A binder at this site had to cover a chemically mixed surface, where nonpolar side chains on strands and helices lay among lysines and acidic residues. Burying the nonpolar groups without leaving the charged ones short of partners was the problem posed by the target, a bacterial cytidyltransferase-like protein. The binder was a 118-residue nanobody with three recognition loops, CDR1 to CDR3. All structures were models, and the verdict that a change strengthened, weakened or maintained binding came from computation, not measurement.

Target sequence: MIVYTGGTFDLFHVGHVELLKKCKELGEVVVSVNTDEFVLQYKGLKPNVCLEHRIEVLLACRYVDKVIVNEGGKDSKPAILCVKPDIIVVGDDWAPPKNYLKQLSVTQQWLDEHNIKLMFVPYCKKTSSSKIRASCEK

Starting nanobody: QVKLEESGGGLVQAGGSLRLSCAASGSVDDIAAIGWFRQAPGKEREFVADINTFNDKTYYADSVKGRFTIYRDNYKNTVYLQMNSLKPEDTAVYYCNAKMWYRPISYWGQGTQVTVSS

Folding the sequences together gives this model.
């Protein structure tokens, strides 16, 4: 079973590890990593860690089997089609009432047509990239 | 680095068949997906089909579904595009493309011409 999960994974922390561990319980884990340019457009700031280093940190995680770069920006379909996963795991970097399908720029019909299951997992709130950055700015 | 070498193009009458080949060499273990794009004169390059190296799942553009089949040789790092029921609209230069793990980069072949006469 091939498991896909996407995100920025900036300032890699235990919340990321717990998400990836959940993914690894399901099968082989492919992480799709957002580019610096997309994060700048989406959040107004570049990640604290550059793409190359974020990839290297992810590959050092025992729960990550492969990494691919999300080159579609907010449209996740190019990266998903490149991987052709059996299941997509969406981490809880969301606050309600976000629509997970809209975040991926897909529909349930599109997922069904490609035989892809969608799983939602609660994101660990023990830490975040924002909390880490704020601590460093003091 | 990945090097892609296409072959199998040519001239064929409408309704005919061709099989394209794409042989990959170099860092082939790092290929995430490999497949085909095409470009007709005066048009933009468009996706045709690809295959994921991780699970051999395939994806096809709507315009070729049911007529084209992509598959790979597990032993030779070669991907094939079997093109059946060819139409004049399929006339294009066909390019092999390999998308990579770990990097925002893909590799392209030099292209092979497919011409379908009516």

Residues were numbered sequentially along each chain, not by an antibody scheme. Every substitution was in the nanobody, and each trial was built on and compared with the best design so far.

Trial 1 combined T58V in CDR2 with M100I in CDR3. T58 had only grazed target K84, and M100 had only grazed target I68. The pair was predicted to be deleterious, and the variant could not be placed reliably on the target. Such marginal contacts did not explain the result. Removing a hydroxyl at one position or adding a branch near the backbone at the other may have disturbed a loop.

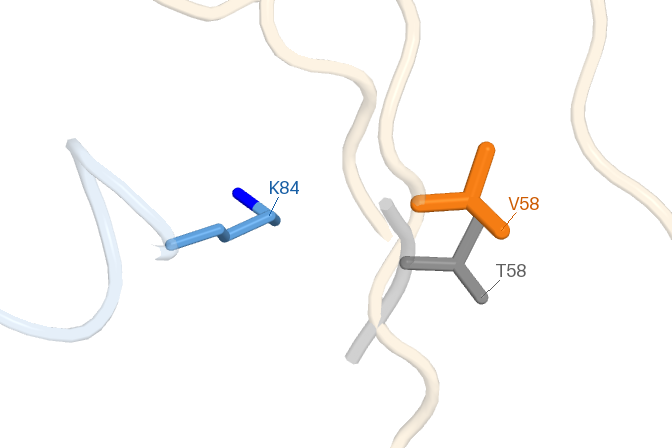
T58V is shown with target K84; in all close-ups the old side chain is gray, the new one orange and the target's residues blue. The close-ups each come from a single predicted structure, whose polar contacts are dashed; the text counts only contacts that most of the models share.

Trial 2 paired Y59H in CDR2 with Y102I in CDR3. Y59 had packed against target L81 and H114. Y102 had lain against target L59, K66 and V67, with a hydrogen bond to K66 and a backbone-to-backbone bond to V67. The modelled interface deteriorated. H59 moved to target K84, while I102 touched target I55 and V67 and paired its backbone with V67 and V69. Binder R103 gained a salt bridge to target E71, but binder W101 left target I68. The loss of nonpolar contact with L81 was one possible cost, although the two substitutions could not be separated.

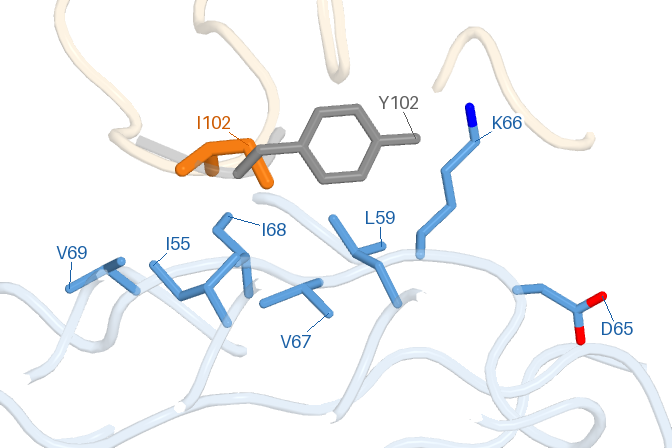
Y102I is shown with target I55, L59, K66, V67 and V69.

Trial 3 introduced D50G in CDR2, where the aspartate had formed a salt bridge with target K84. The prediction was strongly deleterious, and no dependable binding arrangement emerged. Glycine offered no charge to the lysine and made the backbone more flexible, so the salt bridge had probably helped to anchor the nanobody.

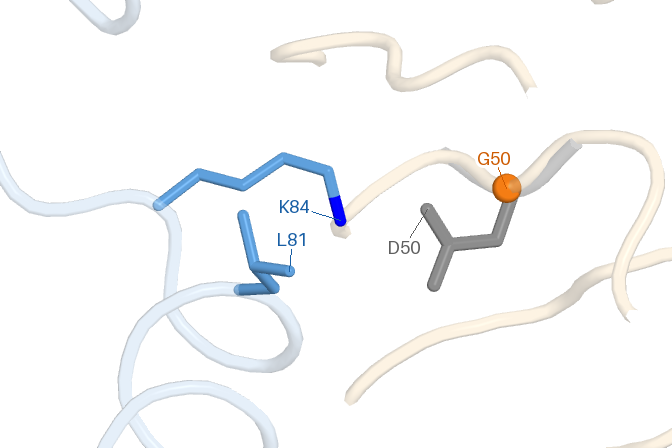
D50G is shown with target L81 and K84, with the variant laid onto the earlier design's pose.

In trial 4, K57N replaced a CDR2 lysine that had rested against target K84 and formed a salt bridge with target D86. The modelled interface deteriorated sharply, leaving the nanobody's position uncertain. Asparagine, being shorter and uncharged, presumably could supply neither the reach nor the positive charge that suited this target loop.

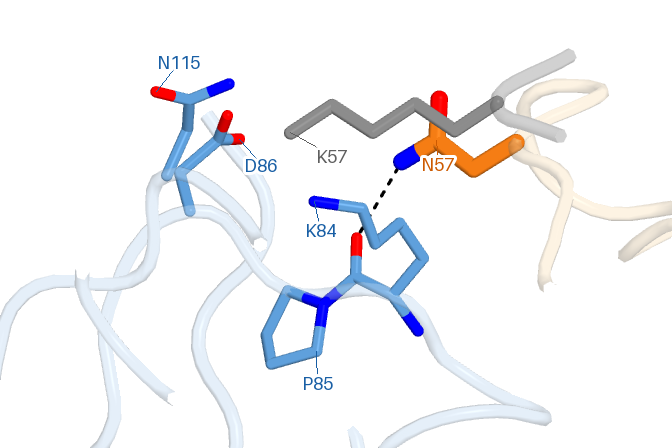
K57N is shown with target K84, P85 and D86.

Trial 5 tested Y59L alone, exchanging the tyrosine that had contacted target L81 and H114. This substitution was predicted to be strongly beneficial and was carried forward. The leucine kept the contact with L81 and gave up the one with H114. A compact aliphatic side chain probably fitted the helical L81 better than a long aromatic one with a polar tip.

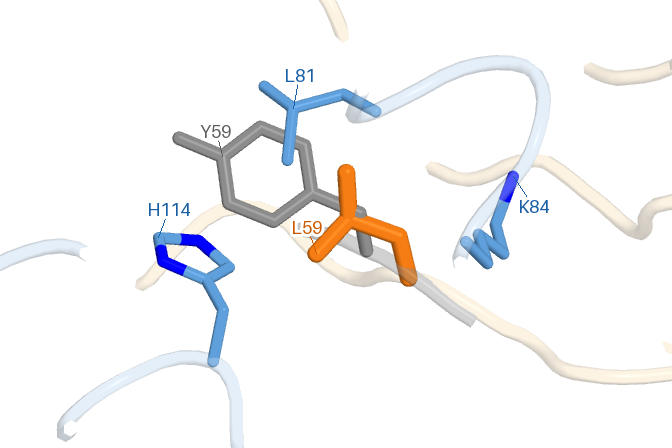
Y59L is shown with target L81, K84 and H114.

Trial 6 made W101I in CDR3, where the tryptophan had spanned target V30, K66 and I68. A large deterioration of the modelled interface followed, and the model no longer settled on a credible complex. Although isoleucine was also hydrophobic, it probably lacked the broad, flat surface needed to cover these strand residues together.

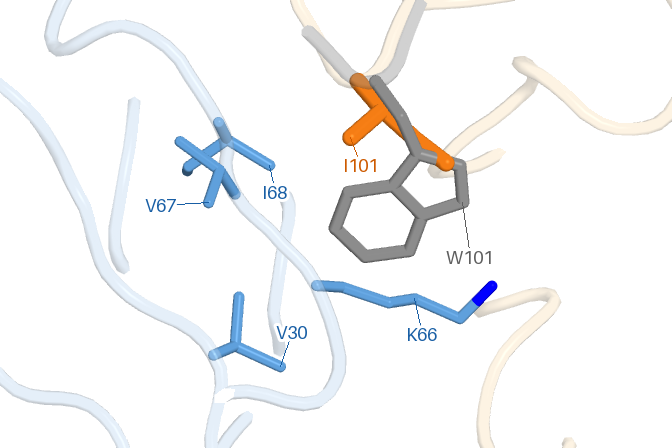
W101I is shown with target V30, K66, V67 and I68.

Trial 7 combined N55H and T58N, both in CDR2. N55 had touched target I2 and hydrogen-bonded to the backbone of target V83 and K84, whereas T58 had merely brushed K84. The modelled interface improved, and both substitutions entered the best design so far. H55 packed against I2 and target E28 without the former backbone bonds, and N58 remained peripheral. The imidazole ring may have covered the neighbouring strands better, but the gain could not be assigned to either substitution alone.

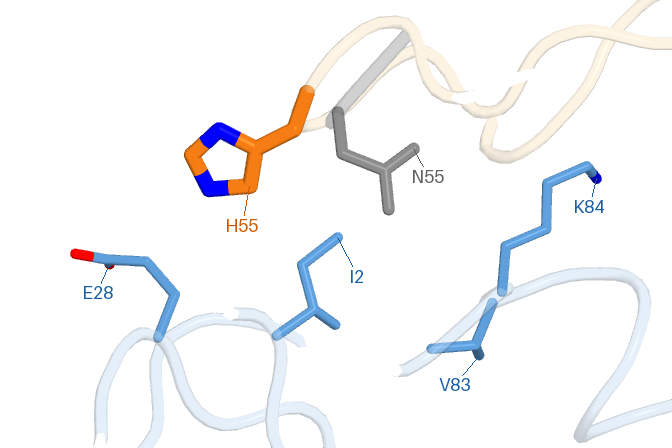
N55H is shown with target I2, E28, V83 and K84.

Trial 8 applied H55N and L59Y, restoring two starting residues while keeping N58. H55 had packed against target I2 and E28, and binder L59 against target L81. Together, the reversions were predicted to be strongly deleterious. N55 kept I2 and bonded to the backbone of target K84, while Y59 reached target H114 but not L81. This agreed with the advantage of leucine in trial 5 and suggested that N58 could not sustain the earlier gains by itself.

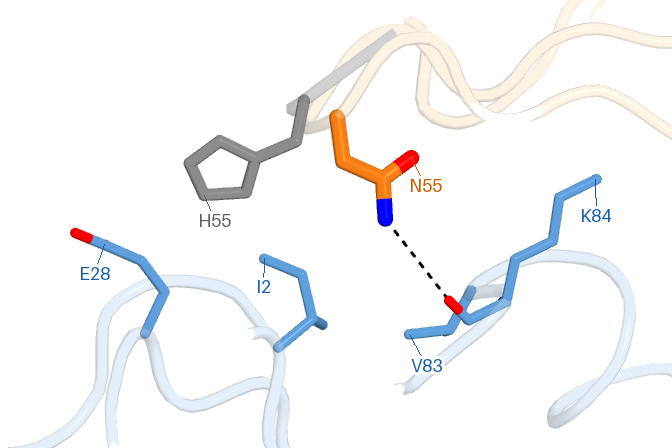
H55N is shown with target I2, E28, V83 and K84.

Trial 9 moved to CDR1 with A32V, at an alanine that had made only glancing contact with target I68 and C82. The modelled interface deteriorated. V32 packed against C82, and there were small gains elsewhere, but binder F54 lost its contacts with target E28, V30 and K66. The added bulk may have shifted CDR2, so that a local contact came at the expense of a wider patch.

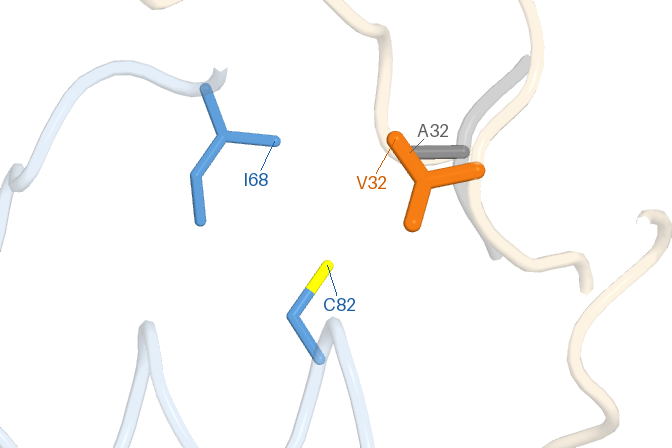
A32V is shown with target I68 and C82.

In trial 10, A33T altered the adjacent CDR1 alanine, which had scarcely reached target C82. The substitution was predicted to be beneficial and was retained. T33 packed against C82, while binder K99 withdrew from it. Binder H55 also gained contact with target K84 and a hydrogen bond to the backbone of target V83. Threonine appeared to fill the space beside C82 while letting CDR2 settle against the target.

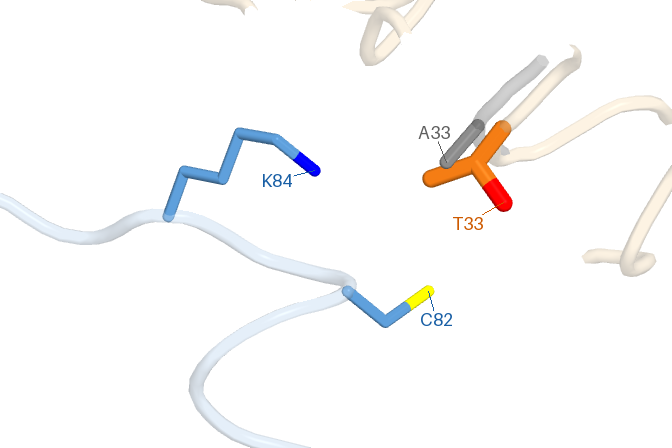
A33T is shown with target C82 and K84.

Trial 11 paired L59E in CDR2 with P104G in CDR3. The leucine had packed against target L81, and the proline against target V69 and E71. The modelled interface deteriorated with this combination. E59 only skimmed target K84 and H114, forming no salt bridge, and G104 was left with faint contact to V69 and E71. Both substitutions removed nonpolar packing, and glycine may also have loosened CDR3, so either could have been responsible.

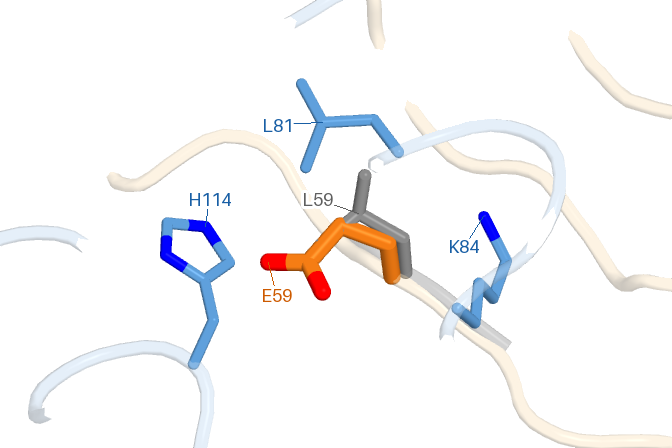
L59E is shown with target L81, K84 and H114.

Trial 12 examined L59A alone, shortening the side chain that had rested on target L81. It was predicted to be deleterious. A59 no longer reached L81 and only brushed target K84. Binder T33, H55 and K57 formed new hydrogen bonds, but T33 lost its packing on target C82 and binder N52 lost its bond to that residue's backbone. The advantage of leucine over tyrosine therefore seemed to involve covering L81, and not simply being smaller.

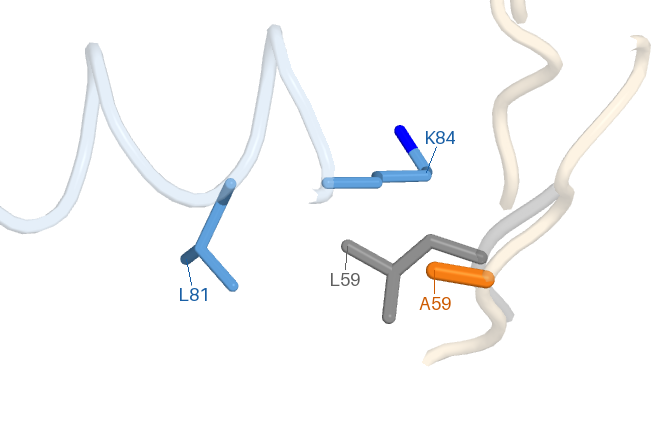
L59A is shown with target L81 and K84.

Trial 13 introduced Y102P in CDR3. The tyrosine had contacted target L59, K66 and V67 and hydrogen-bonded to K66 and to the V67 backbone. The change was predicted to be neutral, and the best design so far stayed as it was. P102 packed against target I55 and formed a backbone bond with target V69, while binder R103 made a salt bridge with target E71. CDR3 appeared to have found an alternative fit along the same strand that offset the lost tyrosine contacts.

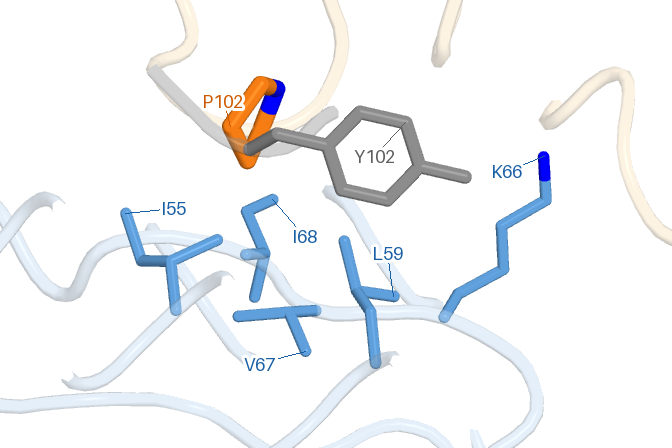
Y102P is shown with target I55, L59, K66 and V67.

Trial 14 made N52F in CDR2, where the asparagine had hydrogen-bonded to the backbone of target C82. The modelled interface deteriorated markedly. F52 touched target I2, C82, V83 and K84, but could not replace the hydrogen bond. Binder F54 lost I2, and binder H55 lost both its bond to V83 and its contact with K84. The ring probably crowded its neighbours and covered backbone groups that needed a polar partner.

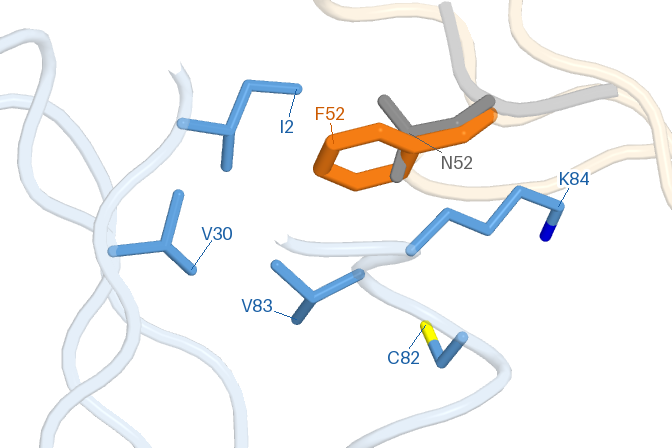
N52F is shown with target I2, C82, V83 and K84.

In trial 15, P104L replaced the CDR3 proline that had lain against target V69 and E71. The predicted effect was deleterious. L104 touched the same two residues, so the local contacts offered no explanation. In CDR2, N52 and H55 lost their bonds to the backbone of target C82 and V83, although other hydrogen bonds formed. Proline may have constrained CDR3 in a way that helped seat the whole nanobody.

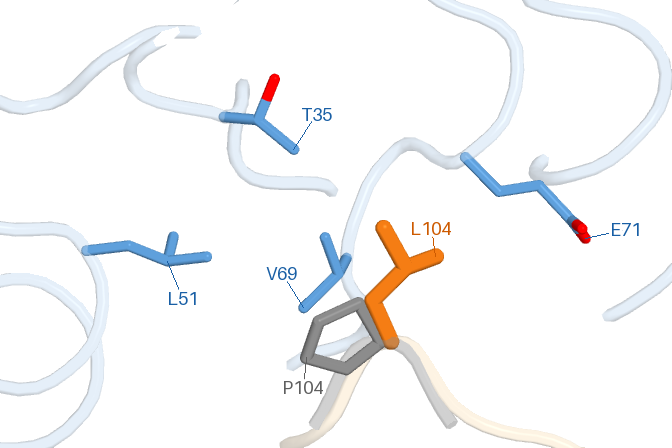
P104L is shown with target L51, V69 and E71.

Trial 16 combined F54A in CDR2 with M100L in CDR3. F54 had covered target I2, E28, V30, D65 and K66, whereas M100 had been in marginal contact with target I68. The modelled interface deteriorated. A54 made no persistent contact, and L100 remained as peripheral as the methionine. Vacating the patch under the phenyl ring was the more evident cause, though an effect of M100L could not be excluded.

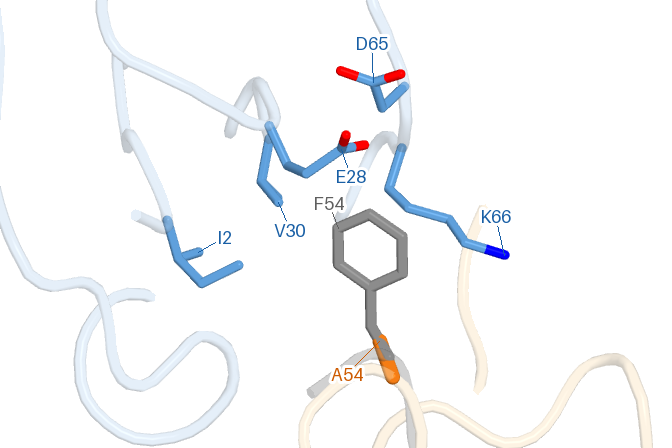
F54A is shown with target I2, E28, V30, D65 and K66.

Trial 17 paired F54Q with N58R, both in CDR2. F54 had covered the same patch around target I2 and V30, and N58 had only grazed target K84. The modelled interface was essentially unchanged in quality, and the pair was not adopted. Q54 kept contact with I2 and hydrogen-bonded to target E28, R58 stayed marginal, and binder W101 lost target V30. The new polar bond may have compensated for reduced packing, although R58 could also have contributed.

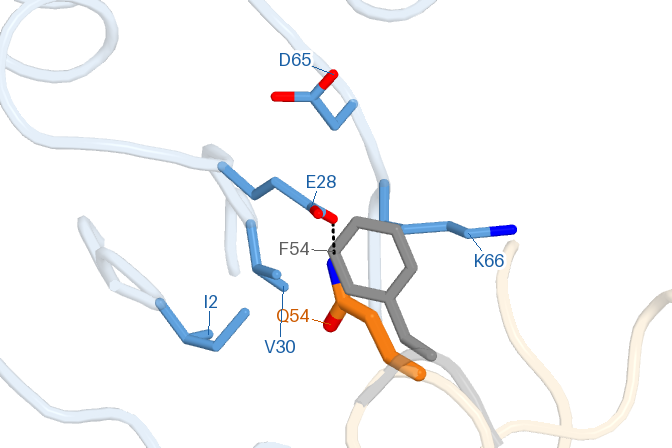
F54Q is shown with target I2, E28, V30, D65 and K66.

The best design overall was the one obtained in trial 10, carrying A33T, N55H, T58N and Y59L. Its interface was modelled with confidence and was predicted to be much better than that of the starting nanobody.

Final nanobody: QVKLEESGGGLVQAGGSLRLSCAASGSVDDIATIGWFRQAPGKEREFVADINTFHDKNLYADSVKGRFTIYRDNYKNTVYLQMNSLKPEDTAVYYCNAKMWYRPISYWGQGTQVTVSS

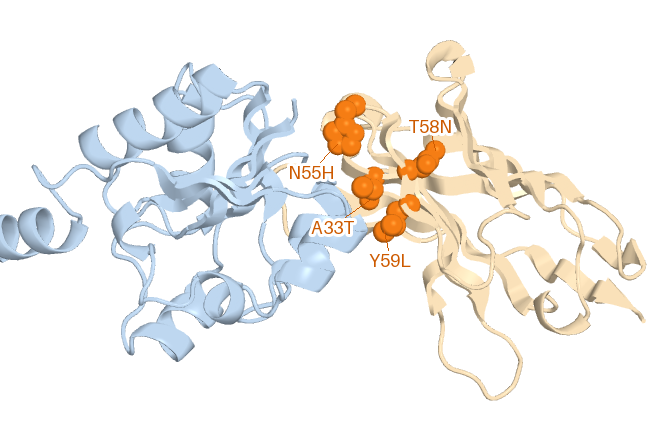
The whole final complex is shown with the target pale blue, the binder pale orange and the side chains that differ from the start as orange spheres.

The predictions favored a binder that met target K84 and D86 with opposite charges, supplied by D50 and K57, and covered target V30, K66 and I68 with the large ring of W101. They also favored a small polar residue, N52, bonding to the backbone of target C82, with threonine at binder position 33 packing on that cysteine. At binder position 59, leucine against target L81 was the best residue tried. H55 near target I2 was favored in combination with N58, and proline was preferred at position 104. Positions 54 and 102 seemed more permissive, as variants that found alternative contacts there held level.

The models argued against removing either salt bridge, shrinking W101 or binder L59, and adding bulk at positions 32 or 52. Added contacts were no guarantee of a gain, and the favored side chains were those that fitted their own patch without displacing their neighbours.